Engineer: The target is a WGR domain-containing protein from Myxococcota, possibly a single domain of it: MPATGSDRSTPRYFEFVEGTSSKFWEIRLDGDSVRTRYGKIGTSGQQTLKDFDSADKATKEYDKLVAEKTKKGYEEKAGPSGGDDHYDEIEE

The starting minibinder is: SLYRLAALKLLKARIIKRAKASKDASDEFIREVDVQLDNIIADYVKSEDSLKVVDVDIIDDILEFVKGQSNDYKDFYKKLEKLKKEVKALQ

Co-folded model of the target and the binder:
Amino acid sequence: MPATGSDRSTPRYFEFVEGTSSKFWEIRLDGDSVRTRYGKIGTSGQQTLKDFDSADKATKEYDKLVAEKTKKGYEEKAGPSGGDDHYDEIEE
Amino acid sequence: SLYRLAALKLLKARIIKRAKASKDASDEFIREVDVQLDNIIADYVKSEDSLKVVDVDIIDDILEFVKGQSNDYKDFYKKLEKLKKEVKALQ
Repeated sequence: MPATGSDRSTPRYFEFVEGTSSKFWEIRLDGDSVRTRYGKIGTSGQQTLKDFDSADKATKEYDKLVAEKTKKGYEEKAGPSGGDDHYDEIEE
Repeated sequence: SLYRLAALKLLKARIIKRAKASKDASDEFIREVDVQLDNIIADYVKSEDSLKVVDVDIIDDILEFVKGQSNDYKDFYKKLEKLKKEVKALQ
């Protein structure tokens, strides 16, 4: 049985470090929407919000993005400095 | 520092040049890219590490932005990936 109900609804944090590049990428499924945060490790980064017609379509995009980042060599981590909330209000 | 900001503004100009040369980035989208690059550069300048080479990371950030807006900017995306490879090869 899964220990958590839905990993997609909690933020999942990934990092990519190669040469001079040091990137983070974070993703969360929020109902019919996919939210991401990205940037260079140590910066506040940028945020995205993409709305979909249904939760099924949002979930498919979520899974696709995770697979793409994993193939590029991003590795999942516990998150930056534990307990720090970086999801600020996203302006539309 | 002023030297770092000037270098980042030159990178921004190279990115905007590729957007203008692309087959699929509208003038309206190019203005959105311009604003987004200003936000990214401001964030990097705030981090206060002028010794780090950040050009590839900035190109990656704008690639992420473009992809998050639409799958319809395939030519612009391709031009940015080529720019990234050129920049990376010089580091």

Analyst: Every structure and effect on binding discussed here is computed, not measured.

Engineer: In binder helix 3, D60 rests against target K23, E64 engages target W25, Y38 and K69, and K67 pairs with target E68. What does D60→E/E64→R/K67→Q do?

Analyst: It underperforms the start by a wide margin in silico, with no reliable pose. Arginine at 64 may be repelled by target K69, though the mutations aren't separated.

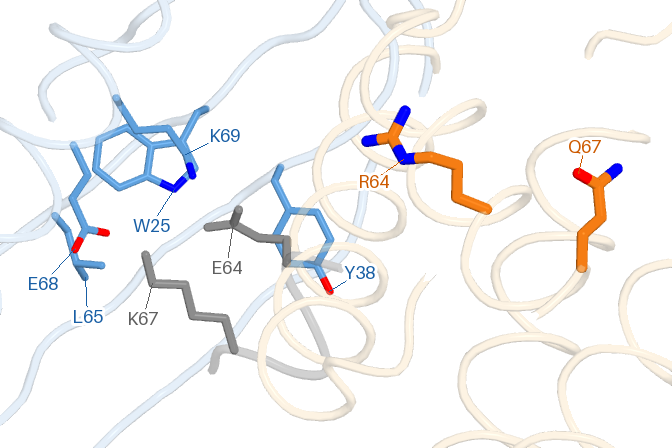
E64→R and K67→Q are overlaid on the earlier pose near target W25, Y38, E68 and K69, with old side chains gray, new ones orange and target residues blue. Only one of the repeated predictions is pictured each time, with dashes for its possible hydrogen bonds; a bond that most other predictions lack is treated as absent in the text.

Engineer: The binder's terminal Q91 hydrogen-bonds to target T20. How about Q91→S?

Analyst: That design underperforms. Serine makes no lasting target contact, probably because it is too short to reach T20.

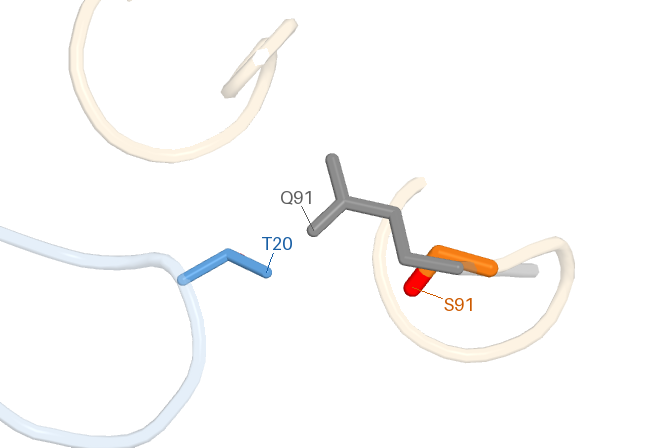
Q91→S is shown beside target T20.

Engineer: Binder I40, in helix 2, touches target Q46. D57, in helix 3, engages target S21, K23 and K40, and K88, in helix 4, pairs with target E18. What about I40→V/D57→N/K88→R?

Analyst: It underperforms badly. V40 still meets target Q46, but N57 keeps only the hydrogen bond to target S21, and R88 has no stable partner. Removing a negative charge beside the target's lysines is a plausible cause.

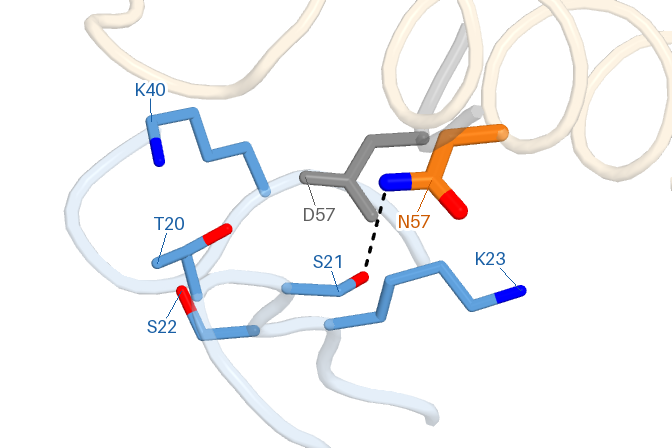
D57→N appears with target S21, K23 and K40.

Engineer: And I40→N alone, replacing the isoleucine against target Q46?

Analyst: It underperforms the start. N40 hydrogen-bonds to Q46, but binder Q36, D43 and V54 lose contacts with target Y38, G45 and K40, respectively. Nonpolar packing here may help seat the helix.

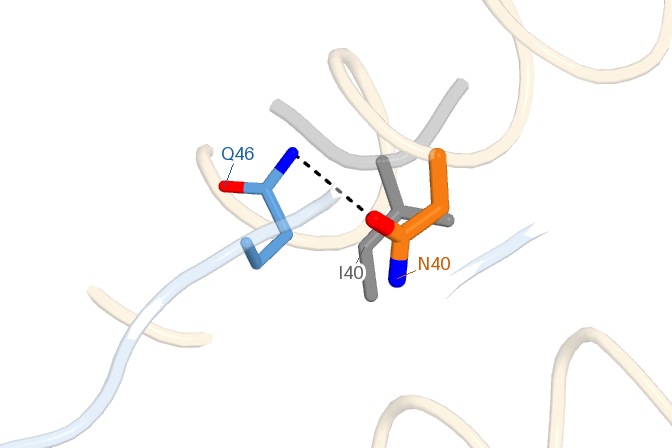
I40→N is shown next to target Q46.

Engineer: In helix 3, binder V56 grazes target S21, D60 lies against target K23, and F65 brushes target Y38. How does V56→A/D60→F/F65→Y fare?

Analyst: It underperforms heavily, and no dependable complex emerges. Phenylalanine at 60 may suit the target's lysine poorly, but any of these mutations could contribute.

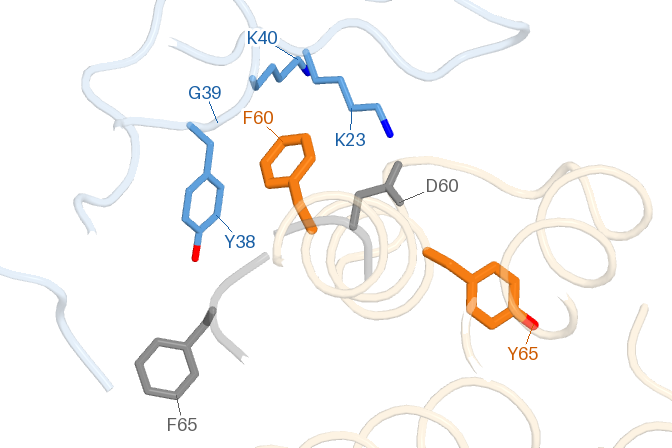
D60→F and F65→Y appear with target K23, Y38 and K40.

Engineer: Binder I16, in helix 1, has no regular target contact. What comes of I16→V?

Analyst: The design is level with the start in silico and isn't kept. Valine also stays off the interface, which likely explains the tie.

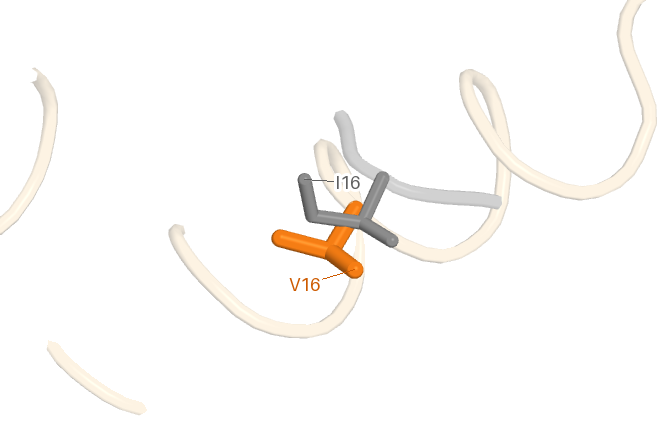
I16→V is shown with no target residue nearby.

Engineer: Binder N39 skims target Q46, I40 leans on it, and K88 pairs with target E18. What about N39→H/I40→P/K88→R?

Analyst: This one greatly underperforms. The pose shifts, with H39 against target Q46 and neither P40 nor R88 holding a contact. Proline lacks the backbone NH that helices rely on, so it may distort helix 2.

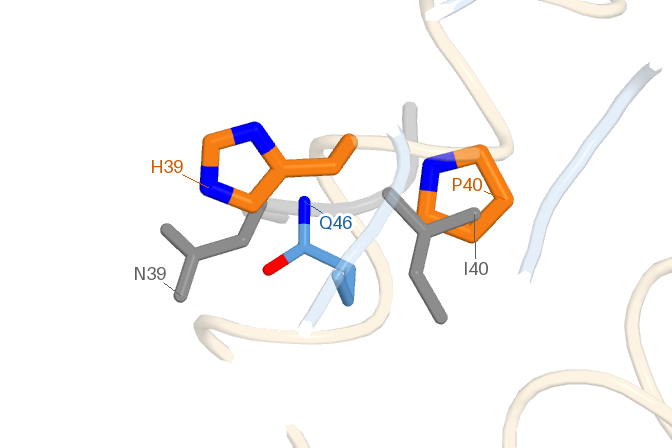
N39→H and I40→P are drawn with target Q46.

Engineer: Binder D57 engages target S21, K23 and K40, F65 brushes target Y38, and K67 pairs with target E68. What does D57→E/F65→L/K67→L give?

Analyst: A design that underperforms severely. The binder shifts, and although L65's backbone hydrogen-bonds to target Y38, E57 retains only target S21 and L67 merely grazes target K50. The lost salt bridges may be responsible.

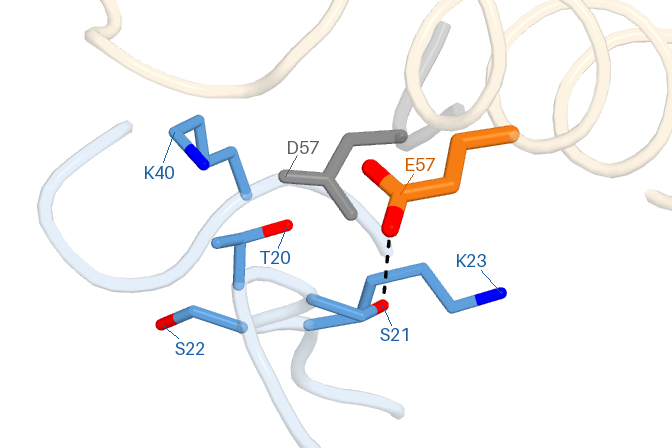
D57→E is shown among target S21, K23 and K40.

Engineer: Binder D43 hydrogen-bonds to the target backbone at S44 and G45, K52 has no stable partner, and D57 sits by target S21, K23 and K40. And D43→E/K52→R/D57→E?

Analyst: It underperforms by far, with no trustworthy pose. Every charge is preserved, which suggests that side-chain length or shape matters.

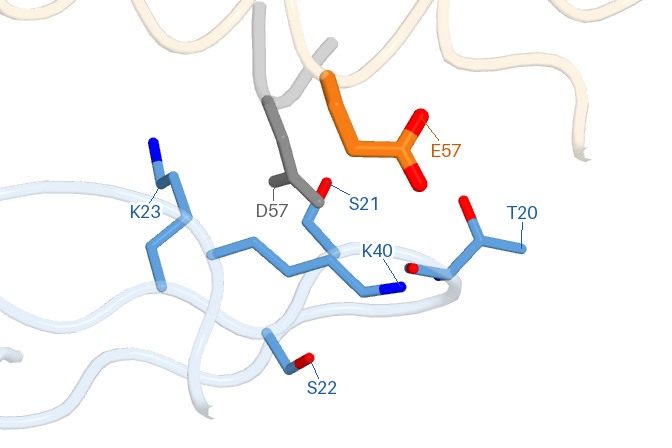
D57→E appears near target S21, K23 and K40.

Engineer: What about K88→E, reversing the binder charge that pairs with target E18?

Analyst: It outperforms the start in silico and becomes the running best. E88 has no persistent target contact. Elsewhere, binder S47 meets target K40, and D57 and D60 form salt bridges with target K23, while some contacts, including binder D43's bond to target G45, disappear. The contacts don't clearly explain the gain, though a more negative binder may suit this lysine-rich surface.

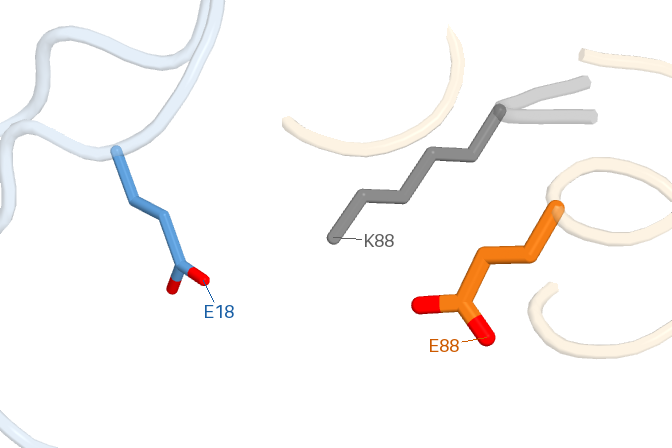
K88→E is shown with target E18.

Engineer: With E88 carried forward, binder I40 touches target Q46, D57 engages target S21 and K23, and G68 skims target T48, L49 and K50. How does I40→H/D57→E/G68→D do?

Analyst: It sharply underperforms the running best and can't be placed reliably. Larger side chains may crowd the interface, but that is only an inference.

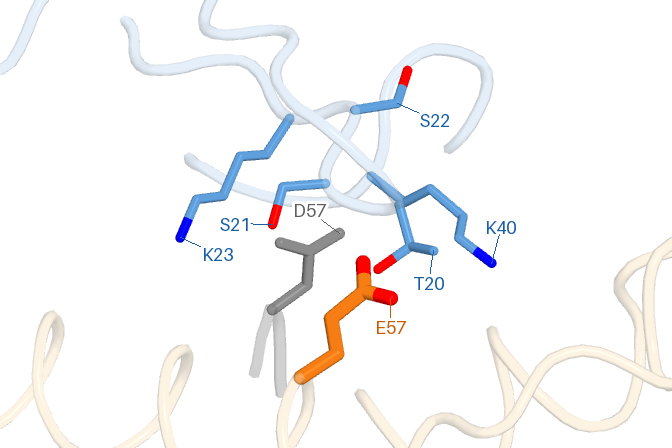
D57→E is drawn beside target S21, K23 and K40.

Engineer: Take D57→E/E64→H/K67→R. Binder D57 meets target S21 and K23, E64 meets target W25, Y38 and K69, and K67 pairs with target E68 near target K69 and K72.

Analyst: The design underperforms markedly, without a credible pose. Histidine at 64 presumably can't replace the salt bridge to target K69, though its share of the loss is unknown.

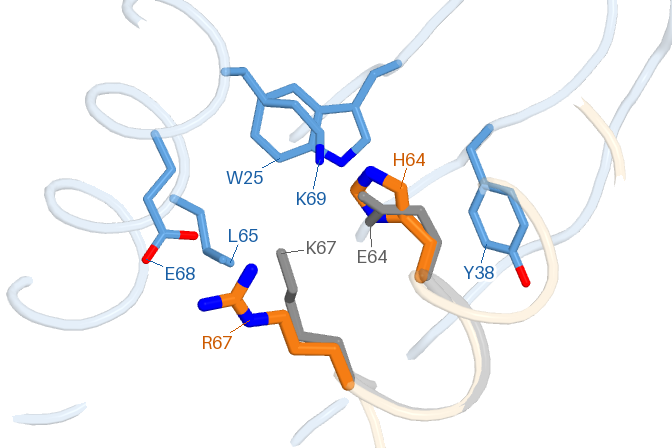
E64→H and K67→R are overlaid on the earlier pose near target W25, Y38, E68 and K69.

Engineer: Binder V53, in helix 3, only brushes target T20. What happens with V53→I?

Analyst: It roughly matches the running best, so valine stays. Binder D57 gains a hydrogen bond to the target backbone at S22, but I53 still just grazes T20, so its extra carbon seems to add little.

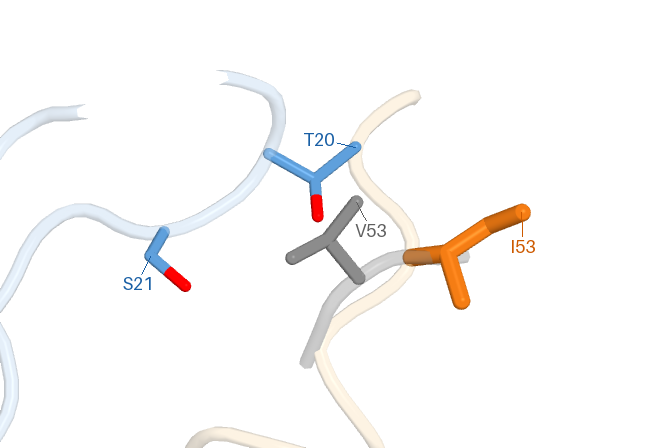
V53→I appears with target T20 and S21.

Engineer: And D57→E by itself, where the binder's aspartate hydrogen-bonds to target S21 and pairs with target K23?

Analyst: Even alone, it underperforms by a large margin. Glutamate keeps the S21 bond and touches K23, but the salt bridge is gone, as is binder D60's packing against that lysine. The extra methylene probably misplaces the charge, which could also have hurt the earlier designs containing it.

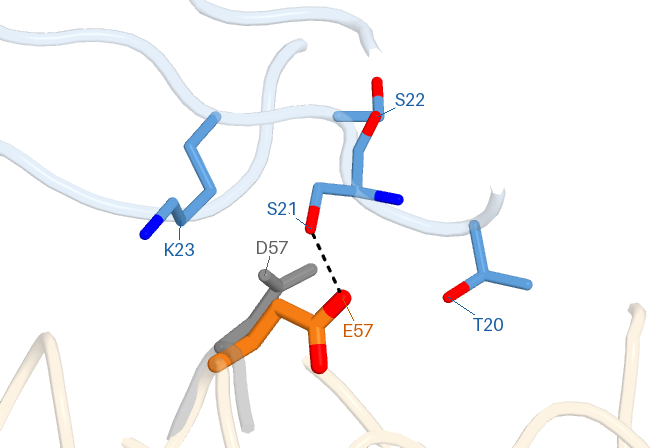
D57→E is shown with target T20, S21, S22 and K23.

Engineer: Binder Q36, in helix 2, hydrogen-bonds to target Y38 and Q46, V53 grazes target T20, and loop residue S70 skims target K50. What about Q36→V/V53→Q/S70→N?

Analyst: It outperforms the running best in silico, and all three mutations carry forward. V36 rests against target Q46, and Q53 against target S21. N70 hydrogen-bonds to both backbone and side chain of target D51, while binder K67's backbone bonds to target K50. Asparagine's amide may help fasten the loop to that strand, but no mutation can be credited alone.

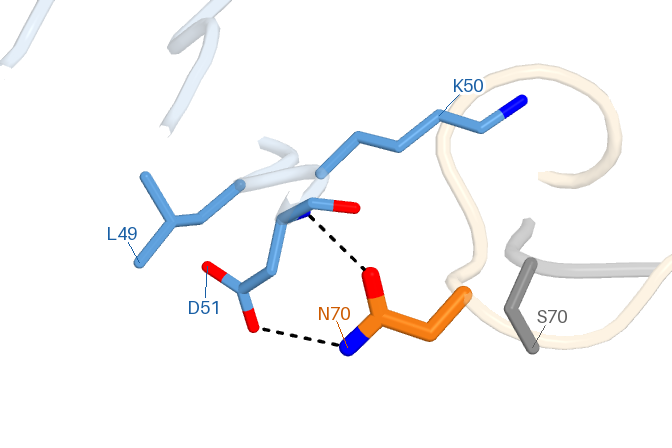
S70→N is drawn with target L49, K50 and D51.

Engineer: Binder E64 hydrogen-bonds to target W25, lies against target Y38 and pairs with target K69. How does E64→K fare?

Analyst: It drastically underperforms the new running best. K64 holds no target contact, and binder N70 loses its packing against target D51. Lysine can't accept tryptophan's hydrogen bond and likely repels K69, consistent with the designs carrying arginine or histidine here.

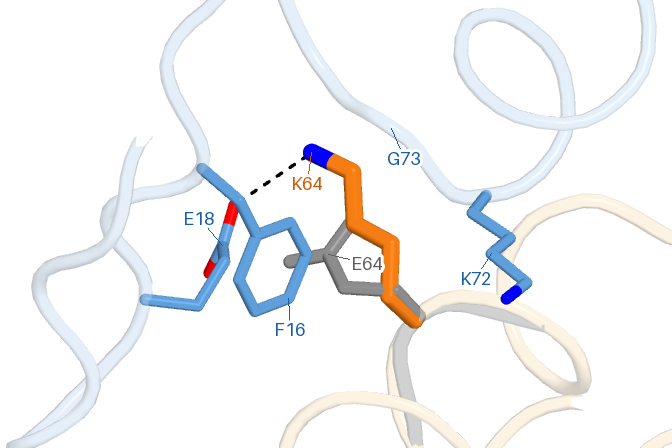
E64→K is shown with the old binder overlaid on the new pose, near target F16, E18, K72 and G73.

Engineer: Binder K9, in helix 1, has no consistent target partner. What does K9→Q do?

Analyst: The prediction is essentially unchanged, and lysine stays. Glutamine finds no partner either, so this position probably matters little to the interface.

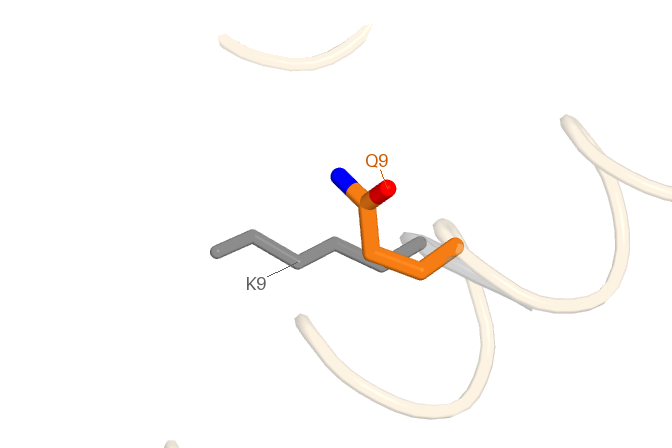
K9→Q is shown without any nearby target residue.

Engineer: Which design is best overall?

Analyst: The one carrying Q36→V/V53→Q/S70→N/K88→E, which outperforms the start in silico and has a confidently predicted interface: SLYRLAALKLLKARIIKRAKASKDASDEFIREVDVVLDNIIADYVKSEDSLKQVDVDIIDDILEFVKGQNNDYKDFYKKLEKLKKEVEALQ

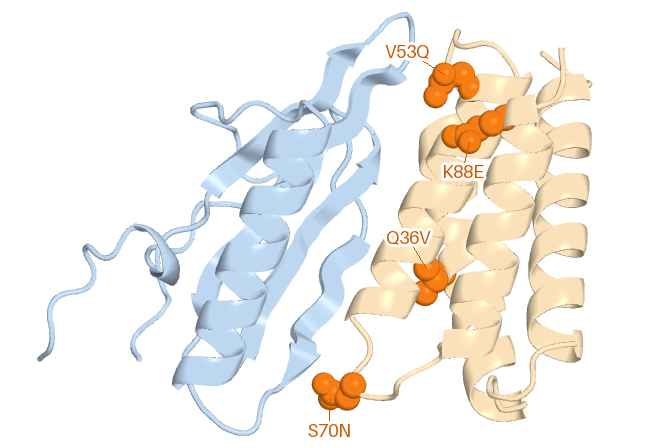
The whole final complex shows the target in pale blue, the binder in pale orange and the mutated side chains as orange spheres.

Engineer: What does this target want from a binder?

Analyst: The predictions favor an acidic face on helix 3, set against the target's lysines. Binder position 57 needs aspartate's short reach toward target S21 and K23, supported by D60. Position 64 needs glutamate to meet target W25, Y38 and K69.

Around that core, the best design places nonpolar V36 and I40 against target Q46, Y44 against target K40, Q53 against target S21 and N70 at target D51, although V36, Q53 and N70 are supported only as a group. Glutamate is favored over lysine at binder position 88, and glutamine over serine at 91.

In the binder, avoid lengthening D57, putting a positive charge at 64 or replacing I40 with asparagine. Neutralizing D57 and placing proline in helix 2 also look unfavorable for predicted binding, though both appear only alongside other mutations.